Side-chain changes in a nanobody modelled against an ArsR family regulator

A tyrosine on a helix marks the site studied here, on a bacterial transcriptional regulator of the ArsR family. Near it lie nonpolar side chains and acidic residues, which a nanobody approaches mainly through CDR2 and CDR3. All structures and outcomes below are computed predictions, and none comes from an assay.

Target sequence: MDAAEAIAEKADIAADFMSGLANVHRLRILCELAQGERSVTAIIEATGIAQTSVSQHLAKLKKEGIVDFRREHRTLHYFIADPAVVDIMAILYTKFCKA

Starting nanobody: QVQLVESGGGSVQAGGSLRLSCAASGSTSSLKMMAWFRQAPGKGREGVAVISLGIIYADAVKGRFTISQDNAKNTLYLQMNSLKPEDTAMYYCAADNNYAIFKFLEGNDGLAYWGQGTQVTVSS

Structure prediction before any mutation:
């Protein structure tokens, strides 16, 4: 099976995955996490996005397997958990942010 | 804890080749990212090559350098072909428990684990 046939068979799944990334606030959160793990407070401070919106986006990203967290004492440290998302963020950096 | 030890550096004439190795030991199964960085005299540290889901190279080394990994030995390699004097630098192996890809792209030295470096000198 060639690549075009393989992707066409998974088009619905791929479109849902891309939809999970296609949001300005979620992309800004992912930009922070592309630098290393972050607490919710650190994400709020870096992005300026309202706490409830950050929490809702993180919950969505976690449900989709894009992010996860580890617990350190009473703090949750979020990180990107999907290697494909890491590569996508690198592509976006190169395309839009490269100096 | 992870320890990284580089080897394979040395002096070579322009056009030559070198192969760098980085042996990782300790809690290596937790690593999400491994990379080569370099720092030339008087310049900032820069990312050279990184393995994540795919492989990313600095523009200056594309087509000449190849990063690879032998998971059975927990060893990261950098095959450097067609070397140029501007490749002269201290080369560092680095790794992180997170996909901190922007730190690689920015040349940031804030990754969790670093080797001591191995010198590569390319003479004209």
């Amino acid at each position: 099976m060639d690549a075009a046939e393989a992707i066409a068979e998974k088009a619905d799944i791929a479109a849902d995955f891309m939809s999970g990334l296609a949001n300005v606030h979620r992309l800004r959160i992912l930009c922070e996490l592309a630098q290393g793990e972050r607490s919710v407070t650190a994400i709020i401070e870096a992005t300026g996005i309202a706490q409830t919106s950050v929490s809702q986006h993180l919950a969505k990203l976690k449900k989709e397997g894009i992010v996860d967290f580890r617990r350190e004492h009473r703090t949750l440290h979020y990180f990107i958990a999907d290697p494909a998302v890491v590569d996508i963020m690198a592509i976006l950096y190169t395309k839009f942010c490269k100096a | 804890q992870v320890q990284l030890v580089e080897s394979g550096g040395g002096s070579v004439q322009a056009g030559g080749s070198l192969r760098l190795s980085c042996a990782a030991s300790g809690s290596t199964s937790s690593l999400k990212m491994m990379a080569w960085f370099r720092q030339a005299p008087g310049k900032g540290r820069e990312g050279v090559a990184v393995i994540s889901l795919g492989i990313i190279y600095a523009d200056a080394v594309k087509g000449r350098f190849t990063i690879s990994q032998d998971n059975a030995k927990n060893t990261l390699y950098l095959q450097m072909n067609s070397l140029k004097p501007e490749d002269t630098a201290m080369y560092y192996c680095a790794a992180d428990n997170n996909y901190a890809i922007f730190k690689f792209l920015e040349g940031n030295d804030g990754l969790a684990y670093w080797g001591q470096g191995t010198q590569v000198t390319v003479s004209s």

Numbering runs sequentially along each chain, without an antibody scheme. Each trial alters the nanobody and is compared with the parent sequence, the best design up to that point.

The first trial is N98R/A100T, in CDR3. N98 lies against the target's E37 and hydrogen-bonds to it, while A100 grazes target residues A34 to G36. The variant ranks worse. It has no reliable pose, so there is no sign that arginine pairs with E37, and neither change can be blamed alone.

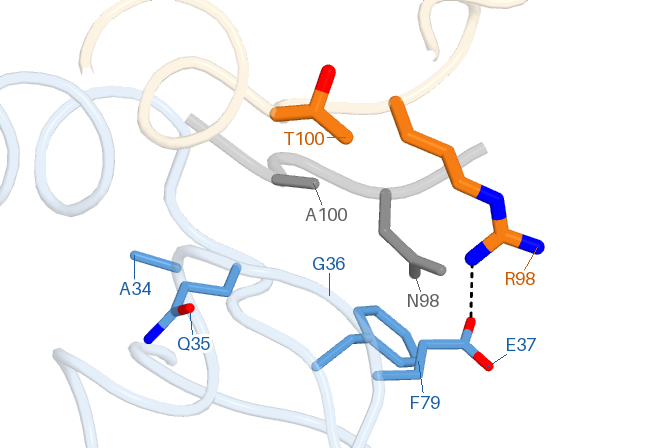
N98R/A100T near target A34 to E37 and F79, with old side chains gray, new ones orange and target residues blue. These views use one predicted model apiece and draw its polar contacts as dashes; some don't hold up in repeat predictions, and the text doesn't count them.

L53I alters a CDR2 leucine that rests on the target's P83 and A84. The design comes out behind in the prediction. Its placement is uncertain, but branching nearer the backbone may fit this surface less well.

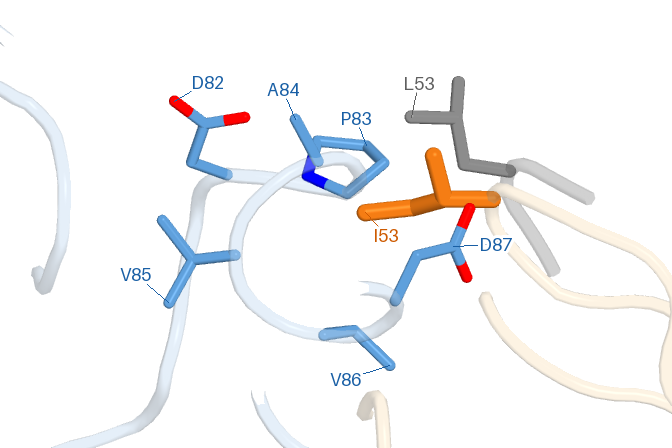
L53I, laid onto the parent's pose, beside target D82 to D87.

F102L/K103Q changes neighbors in CDR3. F102 contacts the target's C31, A34, Q35, M89 and Y93 and shares a backbone hydrogen bond with A34, while K103 bonds to the backbone of Q35. Predicted affinity falls. With no dependable pose, the lost ring and the lost charge both remain possible causes.

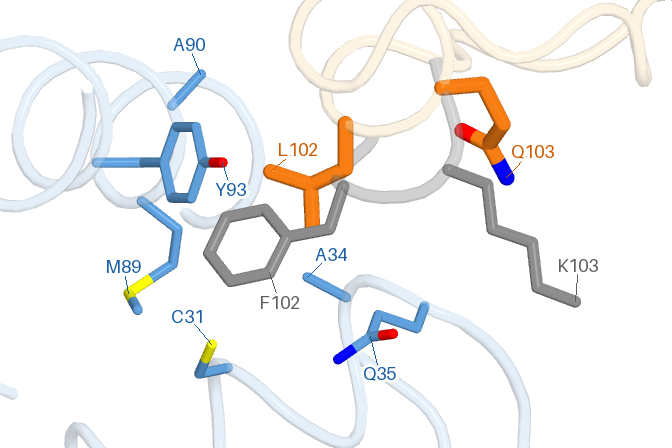
F102L/K103Q with target C31, A34, Q35, M89 and Y93.

F102L alone tests that same broadly contacting ring. This too is predicted to destabilize the complex, and the pose is unresolved. Leucine is nonpolar but smaller, and probably cannot span the space between the target's helices as phenylalanine does.

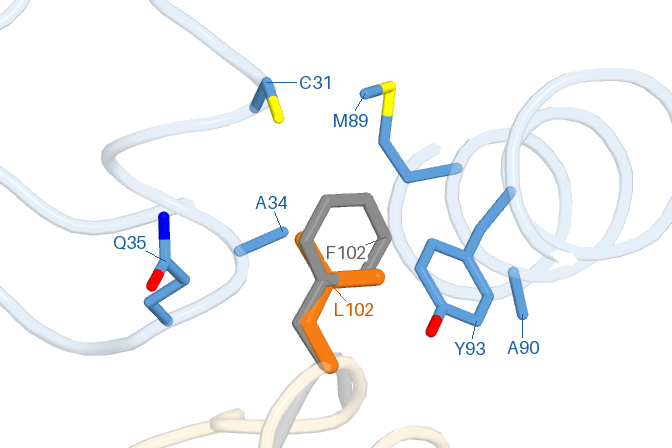
F102L among target C31, A34, Q35, M89 and Y93.

Y99K replaces a CDR3 tyrosine lying on the target's V86. The variant ranks worse and cannot be placed with confidence. Lysine may be a poor partner for the nonpolar valine.

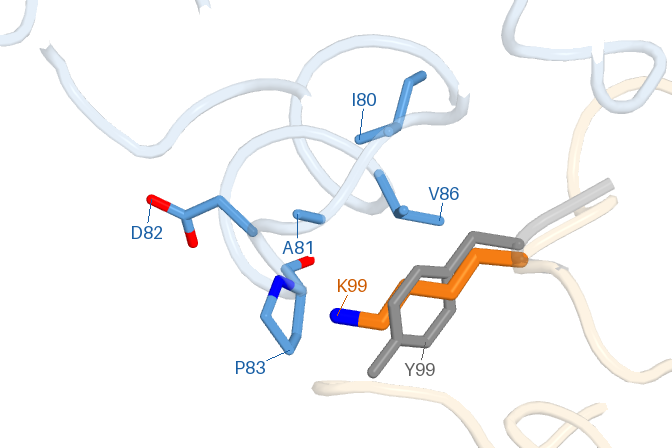
Y99K, laid onto the parent's pose, near target I80, P83 and V86.

L53R returns to the leucine on target P83 and A84. The modelled interface deteriorates. No trustworthy pose emerges, though a long, charged side chain plausibly suits this small nonpolar patch poorly.

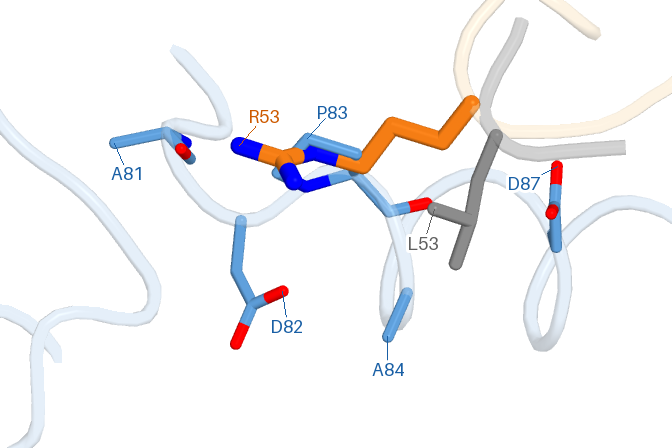
L53R, laid onto the parent's pose, near target P83, A84 and D87.

N98D exchanges the amide that bonds to the target's E37 for an acid. Predicted affinity drops. The pose is uncertain, but aspartate cannot donate that hydrogen bond and would be expected to repel the glutamate.

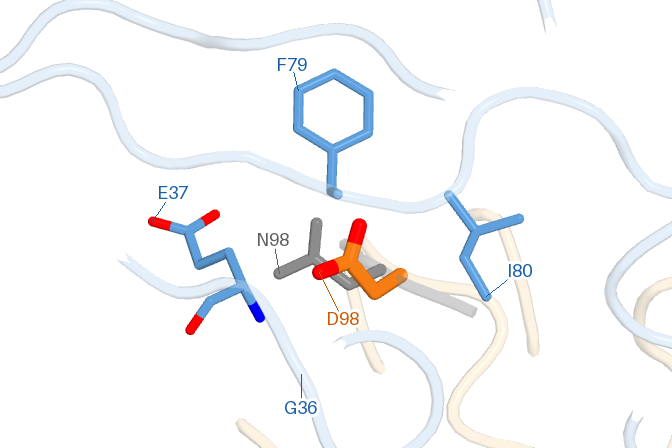
N98D, laid onto the parent's pose, near target G36 and E37.

I101L concerns a CDR3 residue that touches the target's V86 and pairs its backbone with A34. The change comes out behind in the prediction. No firm pose explains why, although the result suggests that nonpolar character alone is insufficient here.

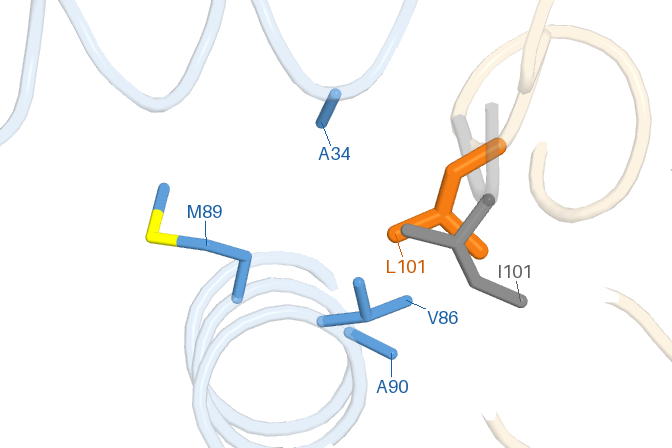
I101L with target A34, V86, M89 and A90.

S52N enlarges a CDR2 serine that only brushes the target's V86 and D87. The modelled interface improves, and S52N enters the parent sequence. The asparagine lies against target P83 and D87, hydrogen-bonding to the backbone of the former and to the latter as well. Its amide apparently reaches partners that serine is too short to engage.

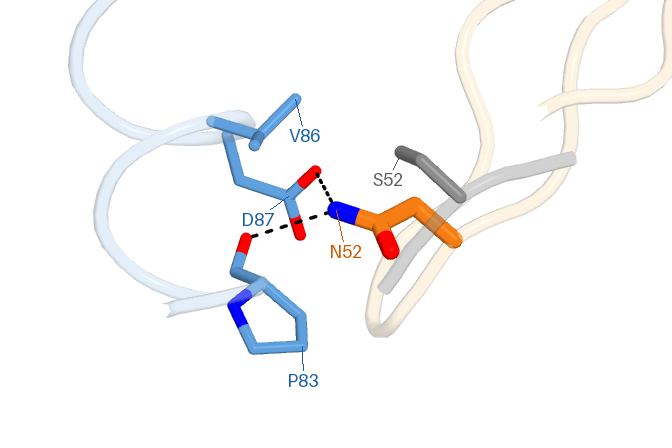
S52N beside target P83, V86 and D87.

Y99S removes the ring that covers the target's V86. The variant ranks worse than its parent. Serine merely skims target L33 to G36, and the pose shifts: the nanobody's L53, N98 and A100 gain contacts, but N52 loses its hydrogen bonds. Leaving V86 less covered, with no larger side chain added nearby, may be the cost.

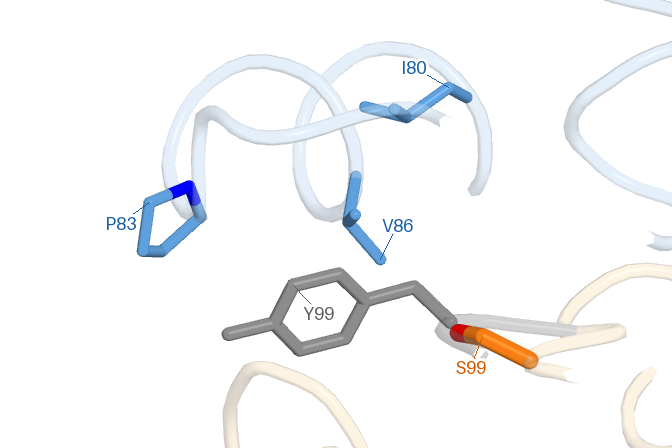
Y99S near target I80, P83 and V86.

N52R replaces the asparagine bonded to the target's P83 and D87. Predicted affinity falls sharply, and no credible pose remains. Although its charge complements D87, arginine is probably too long for a space that accommodates serine or asparagine.

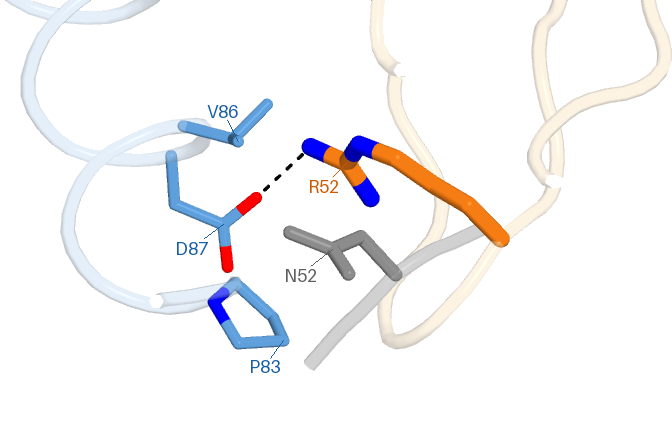
N52R beside target P83, V86 and D87.

A100P/E106D changes the alanine grazing target A34 to G36 and a glutamate resting on target Y93. The prediction is essentially unchanged, and the parent sequence stays. Proline meets target Q35, aspartate hydrogen-bonds to Y93, and the nanobody's I101 gains contact with A34. Meanwhile the salt bridge from the nanobody's D59 to the target's K98 disappears, so gains and losses may cancel.

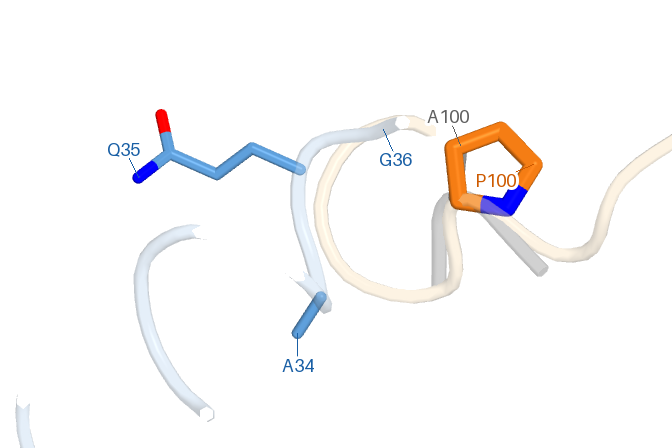
A100P near target A34, Q35 and G36.

G54S adds a side chain to a CDR2 glycine whose backbone hydrogen-bonds to the target's D87. It is predicted to stabilize the complex greatly and joins S52N in the parent sequence. The backbone bond persists, the serine adds its own bond to D87, and the nanobody's N52 settles against target V86. A small hydroxyl seems well suited to gripping the carboxylate without crowding it.

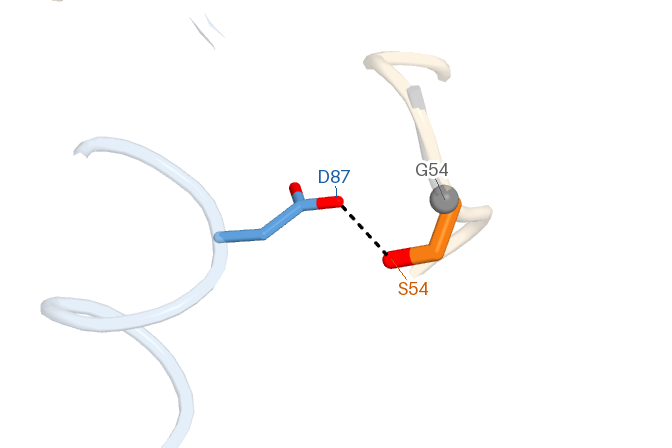
G54S beside target D87.

L53I/Y99D alters the leucine on target P83 and A84 together with the tyrosine on V86. The pair ranks worse. Isoleucine now meets target A81, P83 and V86, while aspartate only skims L33 to G36. The nanobody's N98 and A100 gain contacts, but N52 loses its hydrogen bonds and its contact with V86, and the nanobody's K32 nears the like-charged target R70. Either change could be responsible.

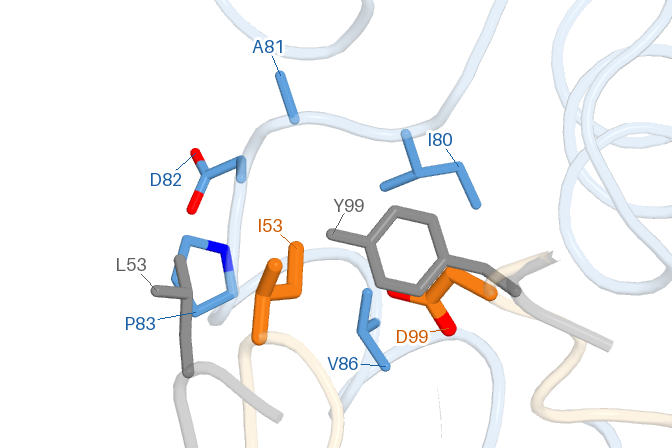
L53I/Y99D near target I80, A81, P83 and V86, with the old binder laid onto the new pose.

L53I/F102V combines the same change over target P83 and A84 with replacement of the ring that reaches from C31 to Y93. The modelled interface deteriorates severely. Isoleucine keeps the leucine's partners, whereas valine retains target A34, Q35 and Y93 but misses C31 and M89. Despite new contacts from the nanobody's Y99 and E106, its D59 salt bridge and K103 hydrogen bond are lost. An underfilled space at 102 is a likely contributor, though the valine is not tested alone.

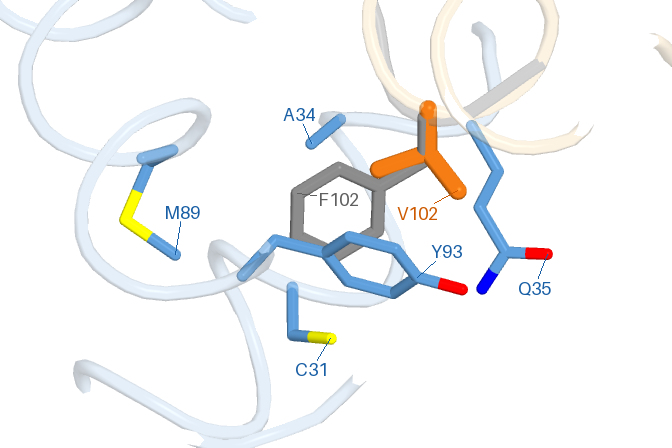
F102V among target C31, A34, Q35, M89 and Y93.

Y99D/I101F changes two residues that touch the target's V86, the second also backbone-bonded to A34. The pair comes out ahead in the prediction and is kept. Aspartate makes only glancing contact, but phenylalanine preserves the backbone bond and lies against target A34, I80, V86 and M89. The nanobody's L53 and S54 also reach V86, while N52 loses that contact and its hydrogen bonds. The new ring may more than replace the packing given up at 99, although neither change is isolated.

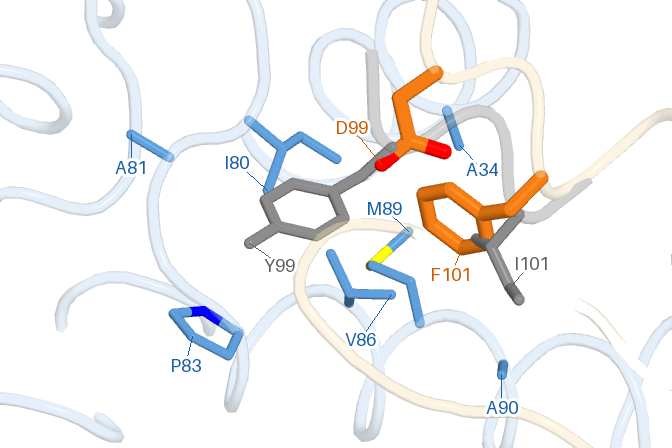
Y99D/I101F with target A34, I80, V86 and M89.

The best design overall is therefore S52N/G54S/Y99D/I101F, which ranks far better than the start and has a confidently predicted interface.

Final nanobody: QVQLVESGGGSVQAGGSLRLSCAASGSTSSLKMMAWFRQAPGKGREGVAVINLSIIYADAVKGRFTISQDNAKNTLYLQMNSLKPEDTAMYYCAADNNDAFFKFLEGNDGLAYWGQGTQVTVSS

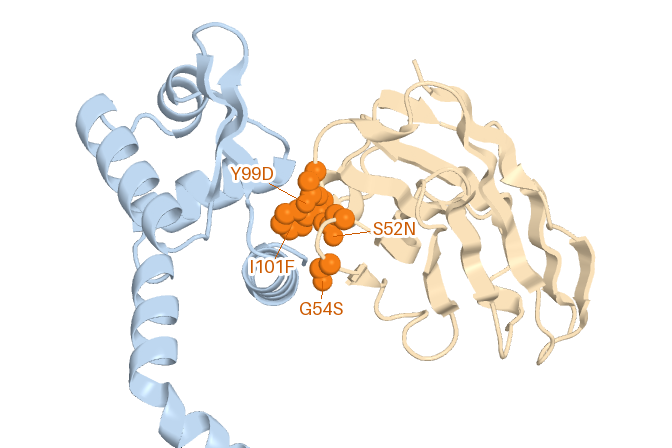
The final complex, with the target pale blue, the nanobody pale orange and side chains that differ from the start as orange spheres.

For this target, the predictions favor a nonpolar CDR3 core with polar support from CDR2. Phenylalanine at nanobody position 102 spans target C31, M89 and Y93, and phenylalanine at 101, tested only alongside D99, covers I80 and V86. Both pair their backbones with target A34, while the nanobody's L105 and E106 flank Y93. In CDR2, serine at 54 engages target D87, and leucine is preferred at 53 over P83. Asparagine helps at 52, although its hydrogen bonds do not survive in the final model. The neutral amide at 98 is worth retaining beside target E37. The predictions discourage smaller side chains at 102, leucine at 101, arginine at 52 or 53, aspartate at 98, and removal of the ring at 99 without added bulk nearby.